Substitutions in a minibinder against a SPOR domain-containing protein

The target is a SPOR domain-containing protein from a Ktedonobacteraceae bacterium.

Target sequence, possibly a single domain: MKNTPEGRSHAKLPTIQQIRREHHLTSRVVAATANVEFRTEYLLEIGAFVDHADALKVLQALSTLTGEQYTLENVGGLCVATPNMKEEQHPRYS

Starting binder sequence: PPPMTLEERAERVRQLIRRELPGAADVEVQILGGEVMVFLVMTDPEPHDVDSAEVFKEVIPLPDYPTEEAIAAELVRRLRAAVRRAAGQ

Here is the predicted structure of the unmutated complex.
């Protein structure tokens, strides 16, 4: 068990909902910015399955709107299946 | 005609559930990993924040239910029970 100050800060990842509320963003603004249907952003937030590409669009929109960098690795509560293919190893553009 | 895809089966189940639960604001059905998941939404999500939506989730194993009608019937039964519990009935 690690009890370092920095180690504890990563025990729980923020959810999209928490990020939105902290930055005063609505689900509608996030969906519009991501260029996805409101339903897609809505499903992602409630933990329903969403395609990998759409999840990335929403996370990019959150990053743009907040000035932070959010990824599949640092946002909690997501249900994102792999694209039913290999892992993505190529550079991502943002 | 060719066999239905999992997506087409999920859509058929969704339609059957919506027929049985006409008061729902939304029904989402997904078939993934050998399971069928349903999300029942009791408030209109379009004008509201996700936090304000009342959402009920149920999951059943796909192989146990041979038809979309059987899948929908079981999911409706579980959803009605969940809604009743939330309403204090």
């Amino acid at each position: 068990m690690k009890n370092t100050p920095e180690g504890r800060s990563h025990a729980k990842l923020p959810t999209i909902q928490q990020i939105r509320r902290e930055h005063h963003l609505t689900s509608r603004v996030v969906a519009a910015t991501a260029n996805v249907e409101f339903r897609t952003e809505y499903l992602l937030e409630i933990g329903a399955f969403v395609d990998h590409a759409d999840a990335l669009k929403v996370l990019q929109a959150l990053s743009t709107l907040t000035g932070e960098q959010y990824t599949l690795e640092n946002v909690g509560g997501l249900c994102v299946a792999t694209p039913n293919m290999k892992e993505e190893q190529h550079p991502r553009y943002s | 005609p060719p066999p239905m895809t999992l997506e087409e089966r999920a859509e058929r189940v969704r339609q059957l559930i919506r027929r049985e639960l006409p008061g729902a604001a939304d029904v989402e059905v997904q078939i993934l990993g050998g399971e069928v998941m349903v999300f029942l939404v009791m408030t209109d999500p379009e004008p509201h924040d996700v936090d304000s939506a009342e959402v009920f989730k149920e999951v059943i194993p796909l192989p146990d239910y041979p038809t979309e009608e059987a899948i929908a019937a079981e999911l409706v039964r579980r959803l009605r029970a969940a809604v009743r519990r939330a309403a204090g009935q």

All structures and binding effects here are computed rather than measured, and could be mistaken.

Step 1. The binder takes G33P in a loop and A81E in helix 2, where neither original residue steadily touches the target. Is this variant predicted to retain less affinity than the starting design?

Result: No, it is predicted to hold more, and becomes the current lead. P33 grazes target Q89, while E81 makes no steady contact. The pose shifts: binder V55 meets target I46, and binder D51 gains a salt bridge to target R20, though near the like-charged E45. Proline may help by stiffening the loop, but neither substitution is tested alone.

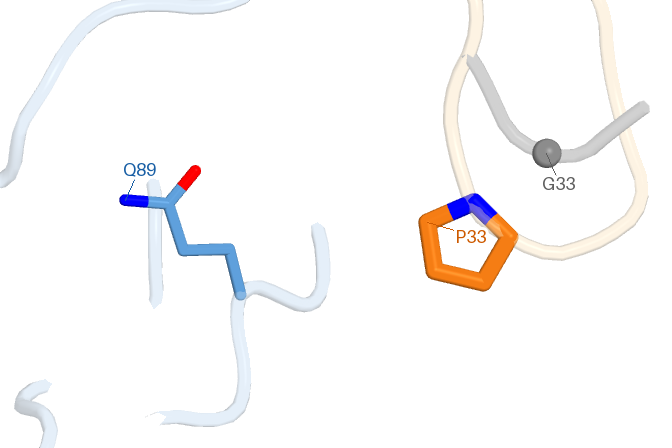
Binder G33P beside target Q89, with the old side chain gray, the new one orange and target residues blue. Each close-up shows one of several predicted models, with close polar atoms joined by dashes; some don't hold up in repeat predictions, and the text doesn't count them.

Step 2. Binder M37, in strand 2, lightly brushes target F49, C79 and Y93. Is M37F predicted to be favourable for binding?

Result: No, it is computed to be unfavourable, and M37 stays. The new ring only skims target P91 and Y93, so it seems to add bulk without useful packing.

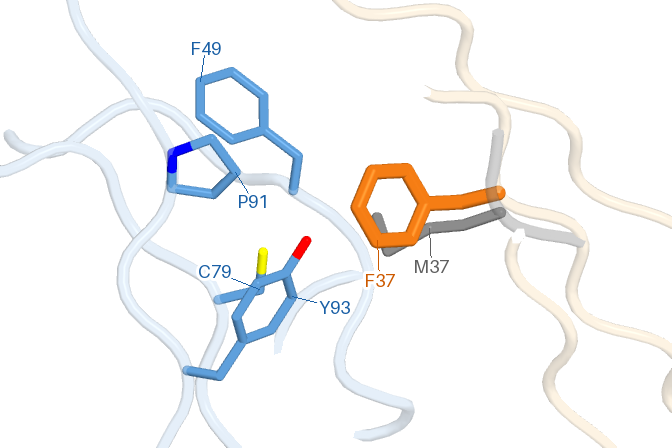
Binder M37F with target F49, C79, P91 and Y93.

Step 3. Binder Q30, in strand 1, rests against target A48 and F49 and hydrogen-bonds to the F49 backbone. Does Q30R strengthen or weaken the modelled complex?

Result: It weakens the modelled complex greatly and is dropped. No reliable pose emerges. Arginine is longer and charged, and probably cannot reproduce glutamine's fit against the backbone.

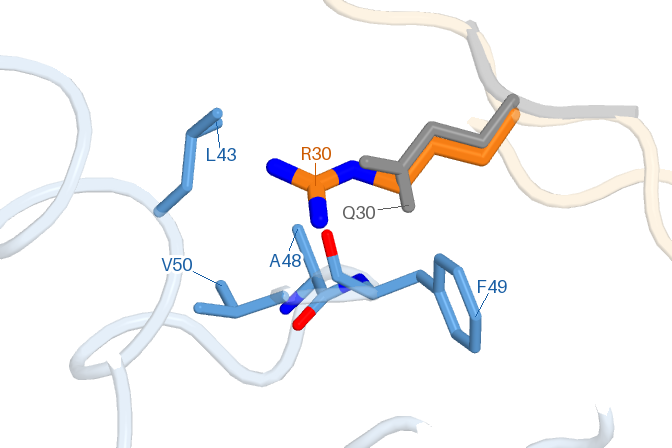
Binder Q30R, laid onto the earlier design's pose, with target L43, A48, F49 and V50.

Step 4. Q30L puts a nonpolar side chain at the same site against target A48 and F49. Does it impair predicted binding?

Result: Yes, predicted binding is severely impaired, and Q30 stays. The binder cannot be placed with confidence. Leucine's side chain cannot hydrogen-bond, which suggests that packing alone is insufficient here.

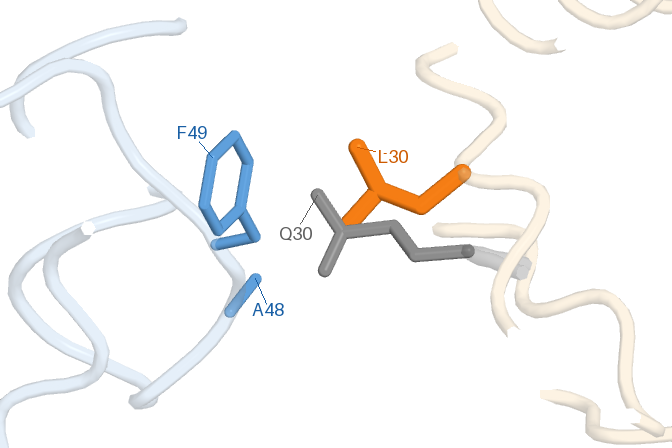
Binder Q30L with target A48 and F49.

Step 5. Binder D26, in strand 1, forms a salt bridge with target R39 and a hydrogen bond with Y42. Binder V55, in a loop, leans on target I46. Might D26E with V55A be expected to bind more poorly?

Result: Yes, far poorer binding is expected, and both are discarded. The pose is uncertain. A longer acid may misalign the polar contacts, and alanine may fall short of I46; either could be responsible.

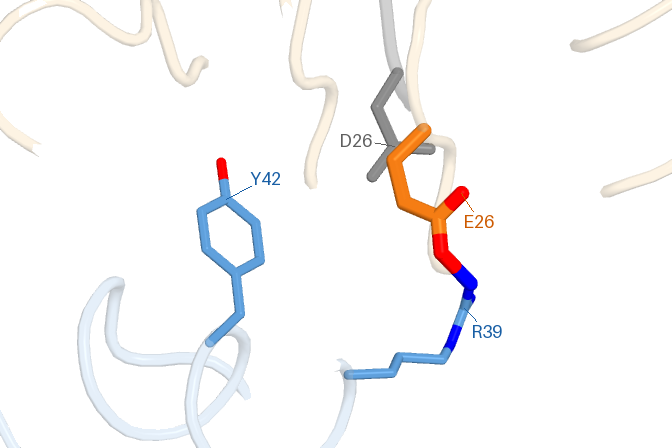
Binder D26E with target R39 and Y42.

Step 6. Binder F39, in strand 2, lies across target I46, G47 and A48, while binder Q30 bonds to the target F49 backbone. What is the expected binding outcome of Q30R with F39W?

Result: Probably much diminished binding, with no dependable pose, so the current lead stands. Q30R already does great harm alone, leaving the effect of tryptophan unknown.

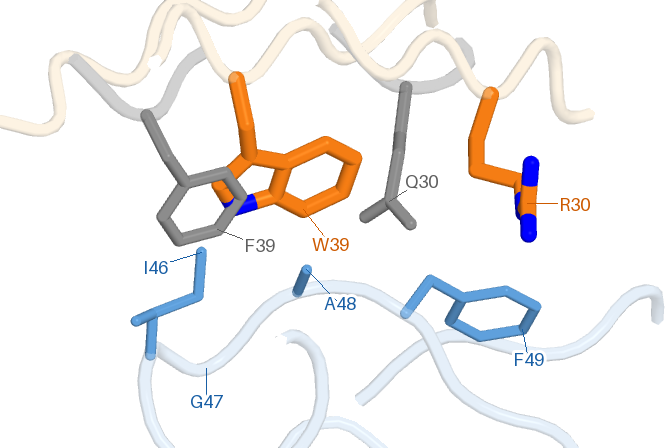
Binder F39W and Q30R with target I46, G47, A48 and F49.

Step 7. Binder E28, in strand 1, makes a salt bridge to target R39 and packs against L43. Is the E28D variant predicted to retain less affinity than the current lead?

Result: Yes, it is predicted to retain far less, and is set aside. No convincing pose is found. Aspartate keeps the charge but is one carbon shorter, so reach appears to matter.

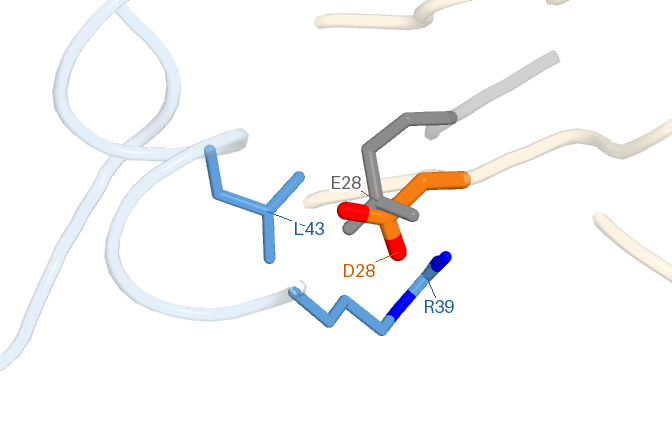
Binder E28D with target R39 and L43.

Step 8. Binder E28 pairs with target R39, and binder E35, in strand 2, hydrogen-bonds to target Y93. Is E28K with E35A a favourable change for predicted binding?

Result: No, the prediction is strongly unfavourable, and neither is kept. The pose is unresolved. Lysine would plausibly repel R39, and alanine cannot keep the bond to Y93, but their costs cannot be separated.

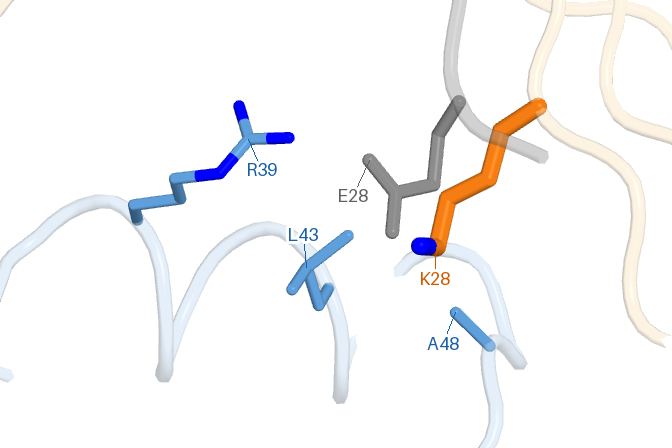
Binder E28K with target R39, L43 and A48.

Step 9. E28Q with Q30E swaps the binder's acid facing target R39 and its amide facing the target F49 backbone. Does this strengthen or weaken the modelled complex?

Result: It weakens the modelled complex sharply, leaving no trustworthy pose, and is dropped. Net charge is unchanged, so the placement of the acid and the amide seems to be what counts.

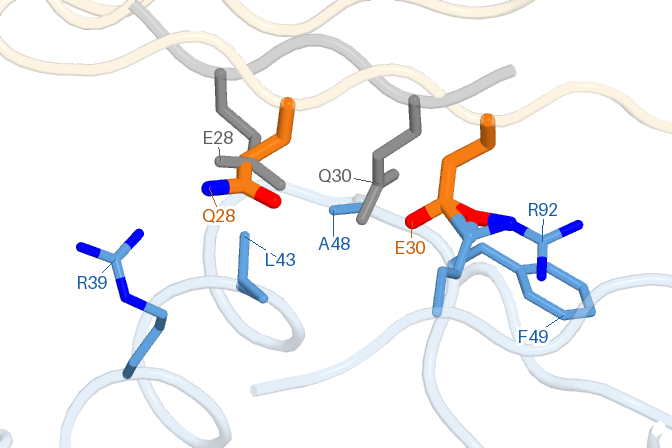
Binder Q30E and E28Q with target R39, L43, A48, F49 and R92.

Step 10. Binder L32, in strand 1, sits against target F49 and P91. Binder D51, in a loop, pairs with target R20 near E45. Does L32V with D51E impair predicted binding?

Result: Yes, predicted binding is impaired, and the current lead stands. In a shifted pose, V32 touches target F49 and Q89, while E51 rests on target Q17. Losing the P91 packing or the R20 salt bridge could explain the decline.

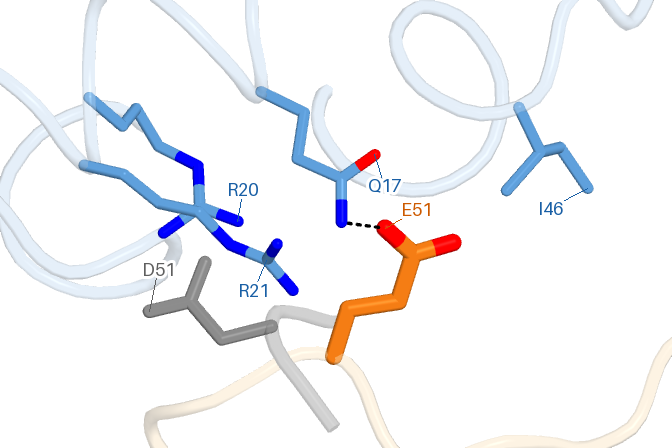
Binder D51E with target Q17, R20, R21 and I46.

Step 11. Binder P47 lies in a loop and has no lasting target contact. Might the P47E variant be expected to bind more poorly?

Result: No, it is expected to bind better, and becomes the current lead. E47 has no steady contact either, but binder V41 now packs against target Y42, and binder P45 against target F38 and Y42. The benefit looks indirect: removing proline may let the loop settle closer.

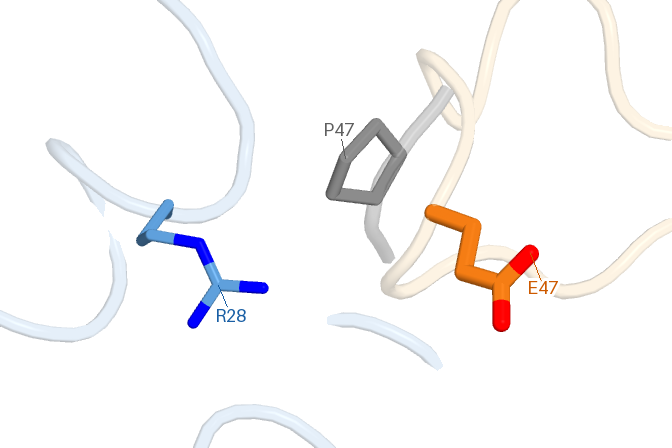
Binder P47E with target R28.

Step 12. Binder F39 covers target I46, G47 and A48. Binder E46, in a loop, touches target F38 and hydrogen-bonds through its own backbone to target R28. What is the expected binding outcome of F39Y with E46D?

Result: Probably greatly diminished binding, and both are discarded. No firm pose emerges. The added hydroxyl may fit poorly, or the shorter acid may lose its packing; this step cannot distinguish them.

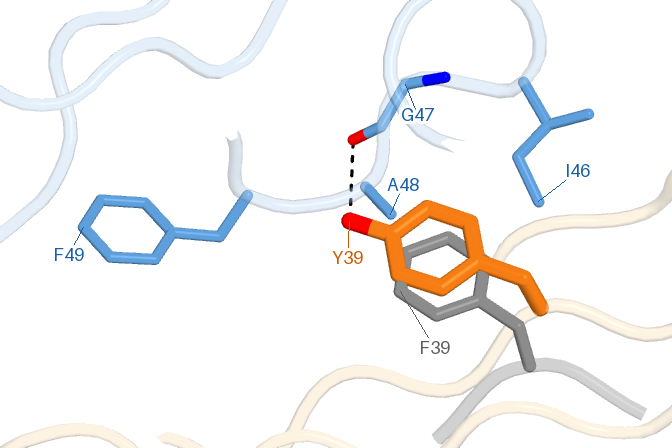
Binder F39Y with target I46, G47, A48 and F49.

Step 13. Binder D49, in a loop, forms a salt bridge with target R20. Is the D49K variant predicted to retain less affinity than the current lead?

Result: Yes, its predicted affinity is lower, and D49 stays. K49 finds no steady partner, and binder V41, P45 and E46 lose their respective contacts with target Y42, F38 and R28. Reversing the charge probably releases an anchor for the loop.

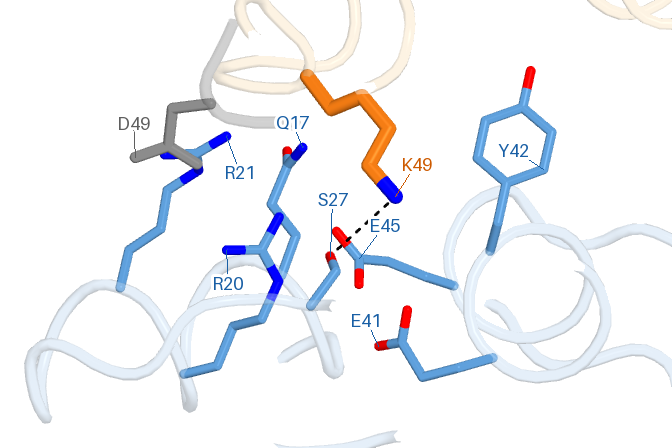
Binder D49K, the old binder laid onto the new pose, with target Q17, R20, R21, S27, E41, Y42 and E45.

Step 14. L32Y enlarges the binder side chain that meets target F49 and P91. Is it predicted to be favourable for binding?

Result: No, it is computed to be unfavourable, and is dropped. Tyrosine touches the same target residues, so the contacts do not explain the loss.

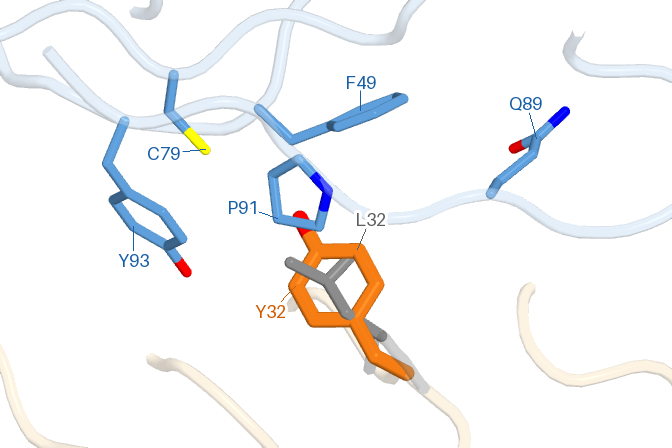
Binder L32Y with target F49, C79, Q89, P91 and Y93.

Step 15. E28R replaces the binder glutamate that pairs with target R39 and lies against L43. Does it strengthen or weaken the modelled complex?

Result: It weakens the modelled complex drastically, and E28 stays. No credible pose remains. Repulsion from R39 is likely, consistent with this position needing both negative charge and sufficient length.

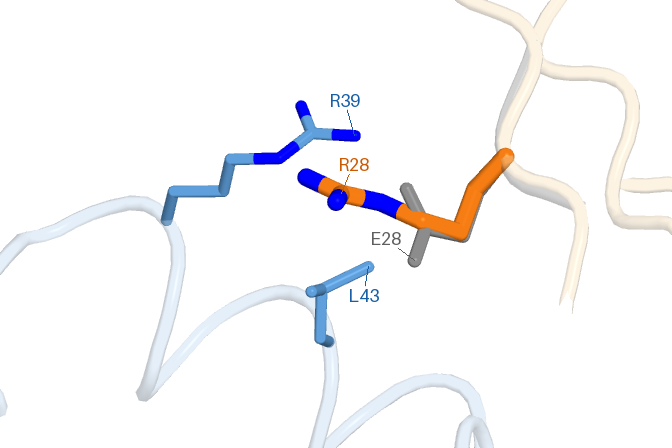
Binder E28R, laid onto the earlier design's pose, with target R39 and L43.

Step 16. Binder V41, in strand 2, packs against target Y42. Does V41N impair predicted binding?

Result: No, it improves predicted binding, and the variant becomes the current lead. N41 hydrogen-bonds to target Y42, which loses its bond to binder D26, and binder V50 gains contact with target F38. Asparagine may offer the tyrosine a better-placed polar partner.

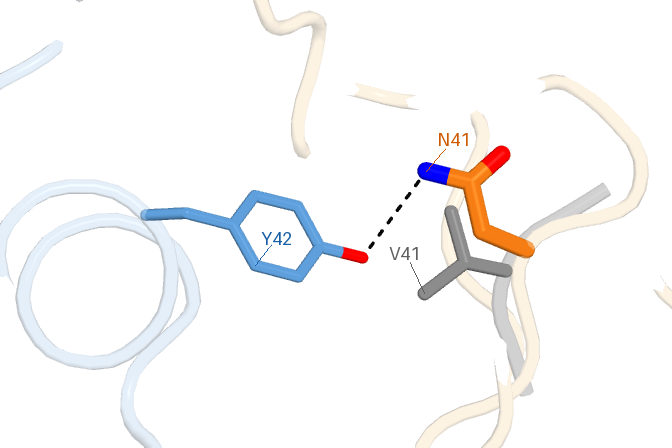
Binder V41N with target Y42.

Step 17. Binder M42, in a loop, makes no steady contact with the target. Might the M42E variant be expected to bind more poorly?

Result: No, predicted binding is similar, and the current lead keeps M42. E42 also lacks a steady partner. Binder V50 loses its packing against target S27 and F38, apparently at little cost.

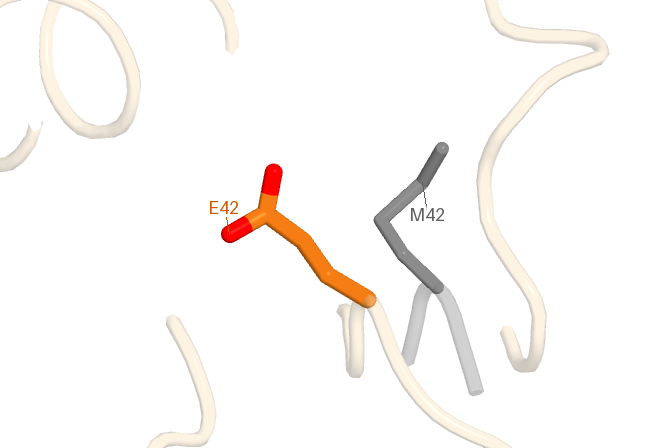
Binder M42E, with no target residue near enough to draw.

Step 18. L32T puts a small polar side chain where the binder's leucine meets target F49 and P91. What is the expected binding outcome?

Result: Probably much diminished binding, with no reliable pose, so L32 stays. Threonine likely covers this nonpolar patch poorly. Together with the valine and tyrosine variants, this suggests a preference for leucine's size and shape as well as its hydrophobicity.

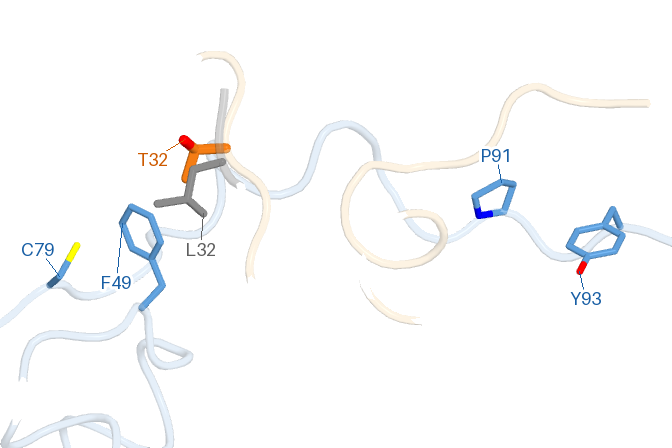
Binder L32T with target F49, C79, P91 and Y93.

Step 19. Binder F56 and V59, in strand 3, have no persistent target contacts. Is the variant with F56Y and V59T predicted to retain less affinity than the current lead?

Result: Yes, it is predicted to retain far less, and is discarded. Its pose is uncertain, and the contacts offer no explanation. Added polarity might disturb the binder's own fold.

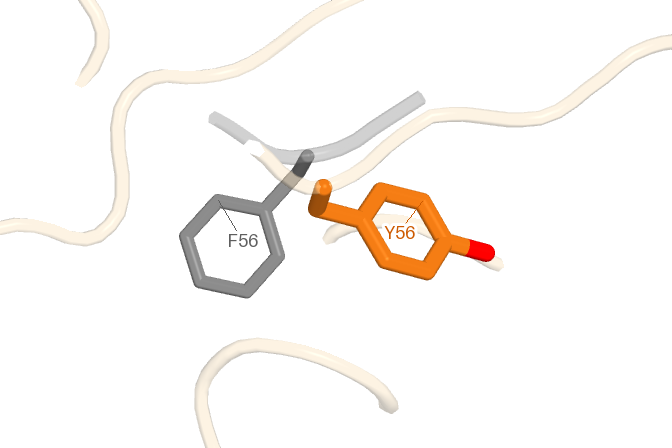
Binder F56Y, with no target residue near enough to draw.

The best design overall comes from step 16 and carries G33P, V41N, P47E and A81E. It is predicted to bind far better than the starting design, with a confidently modelled interface.

Final binder sequence: PPPMTLEERAERVRQLIRRELPGAADVEVQILPGEVMVFLNMTDPEEHDVDSAEVFKEVIPLPDYPTEEAIAAELVRRLREAVRRAAGQ

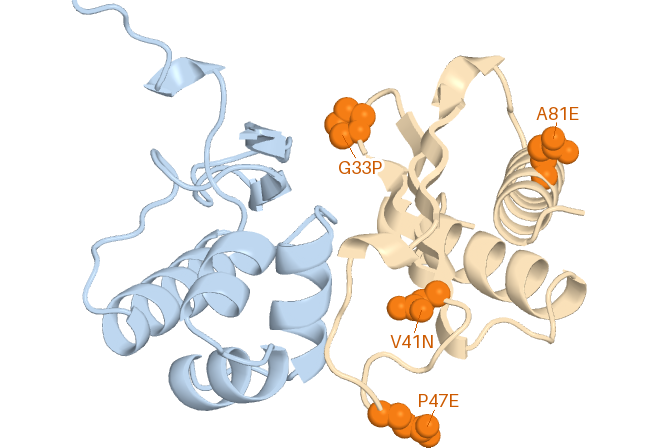
The final complex, with the target pale blue, the binder pale orange and side chains that differ from the start as orange spheres.

What does this target want from a binder? Along strand 1, the predictions favour acids at binder positions 26 and 28 facing target R39, with glutamate's reach at 28. They favour glutamine at 30 for the target F49 backbone and leucine at 32 for target F49 and P91. In strand 2, they favour asparagine at 41 for target Y42. Binder F39 on target I46 to A48, binder E35 at target Y93, and the binder loop's V55 on target I46 also look worth keeping, though each is changed only in a pair.

In the binder's long loop, the favoured design sets the acids D49 and D51 against target R20 and R21, with further contacts from binder P45, E46, V50 and S52, and has glutamate rather than proline at 47. The predictions argue against positive charge at binder positions 28, 30 and 49, a shorter acid at 28, leucine at 30, threonine or tyrosine at 32, phenylalanine at 37, and making 56 and 59 more polar together.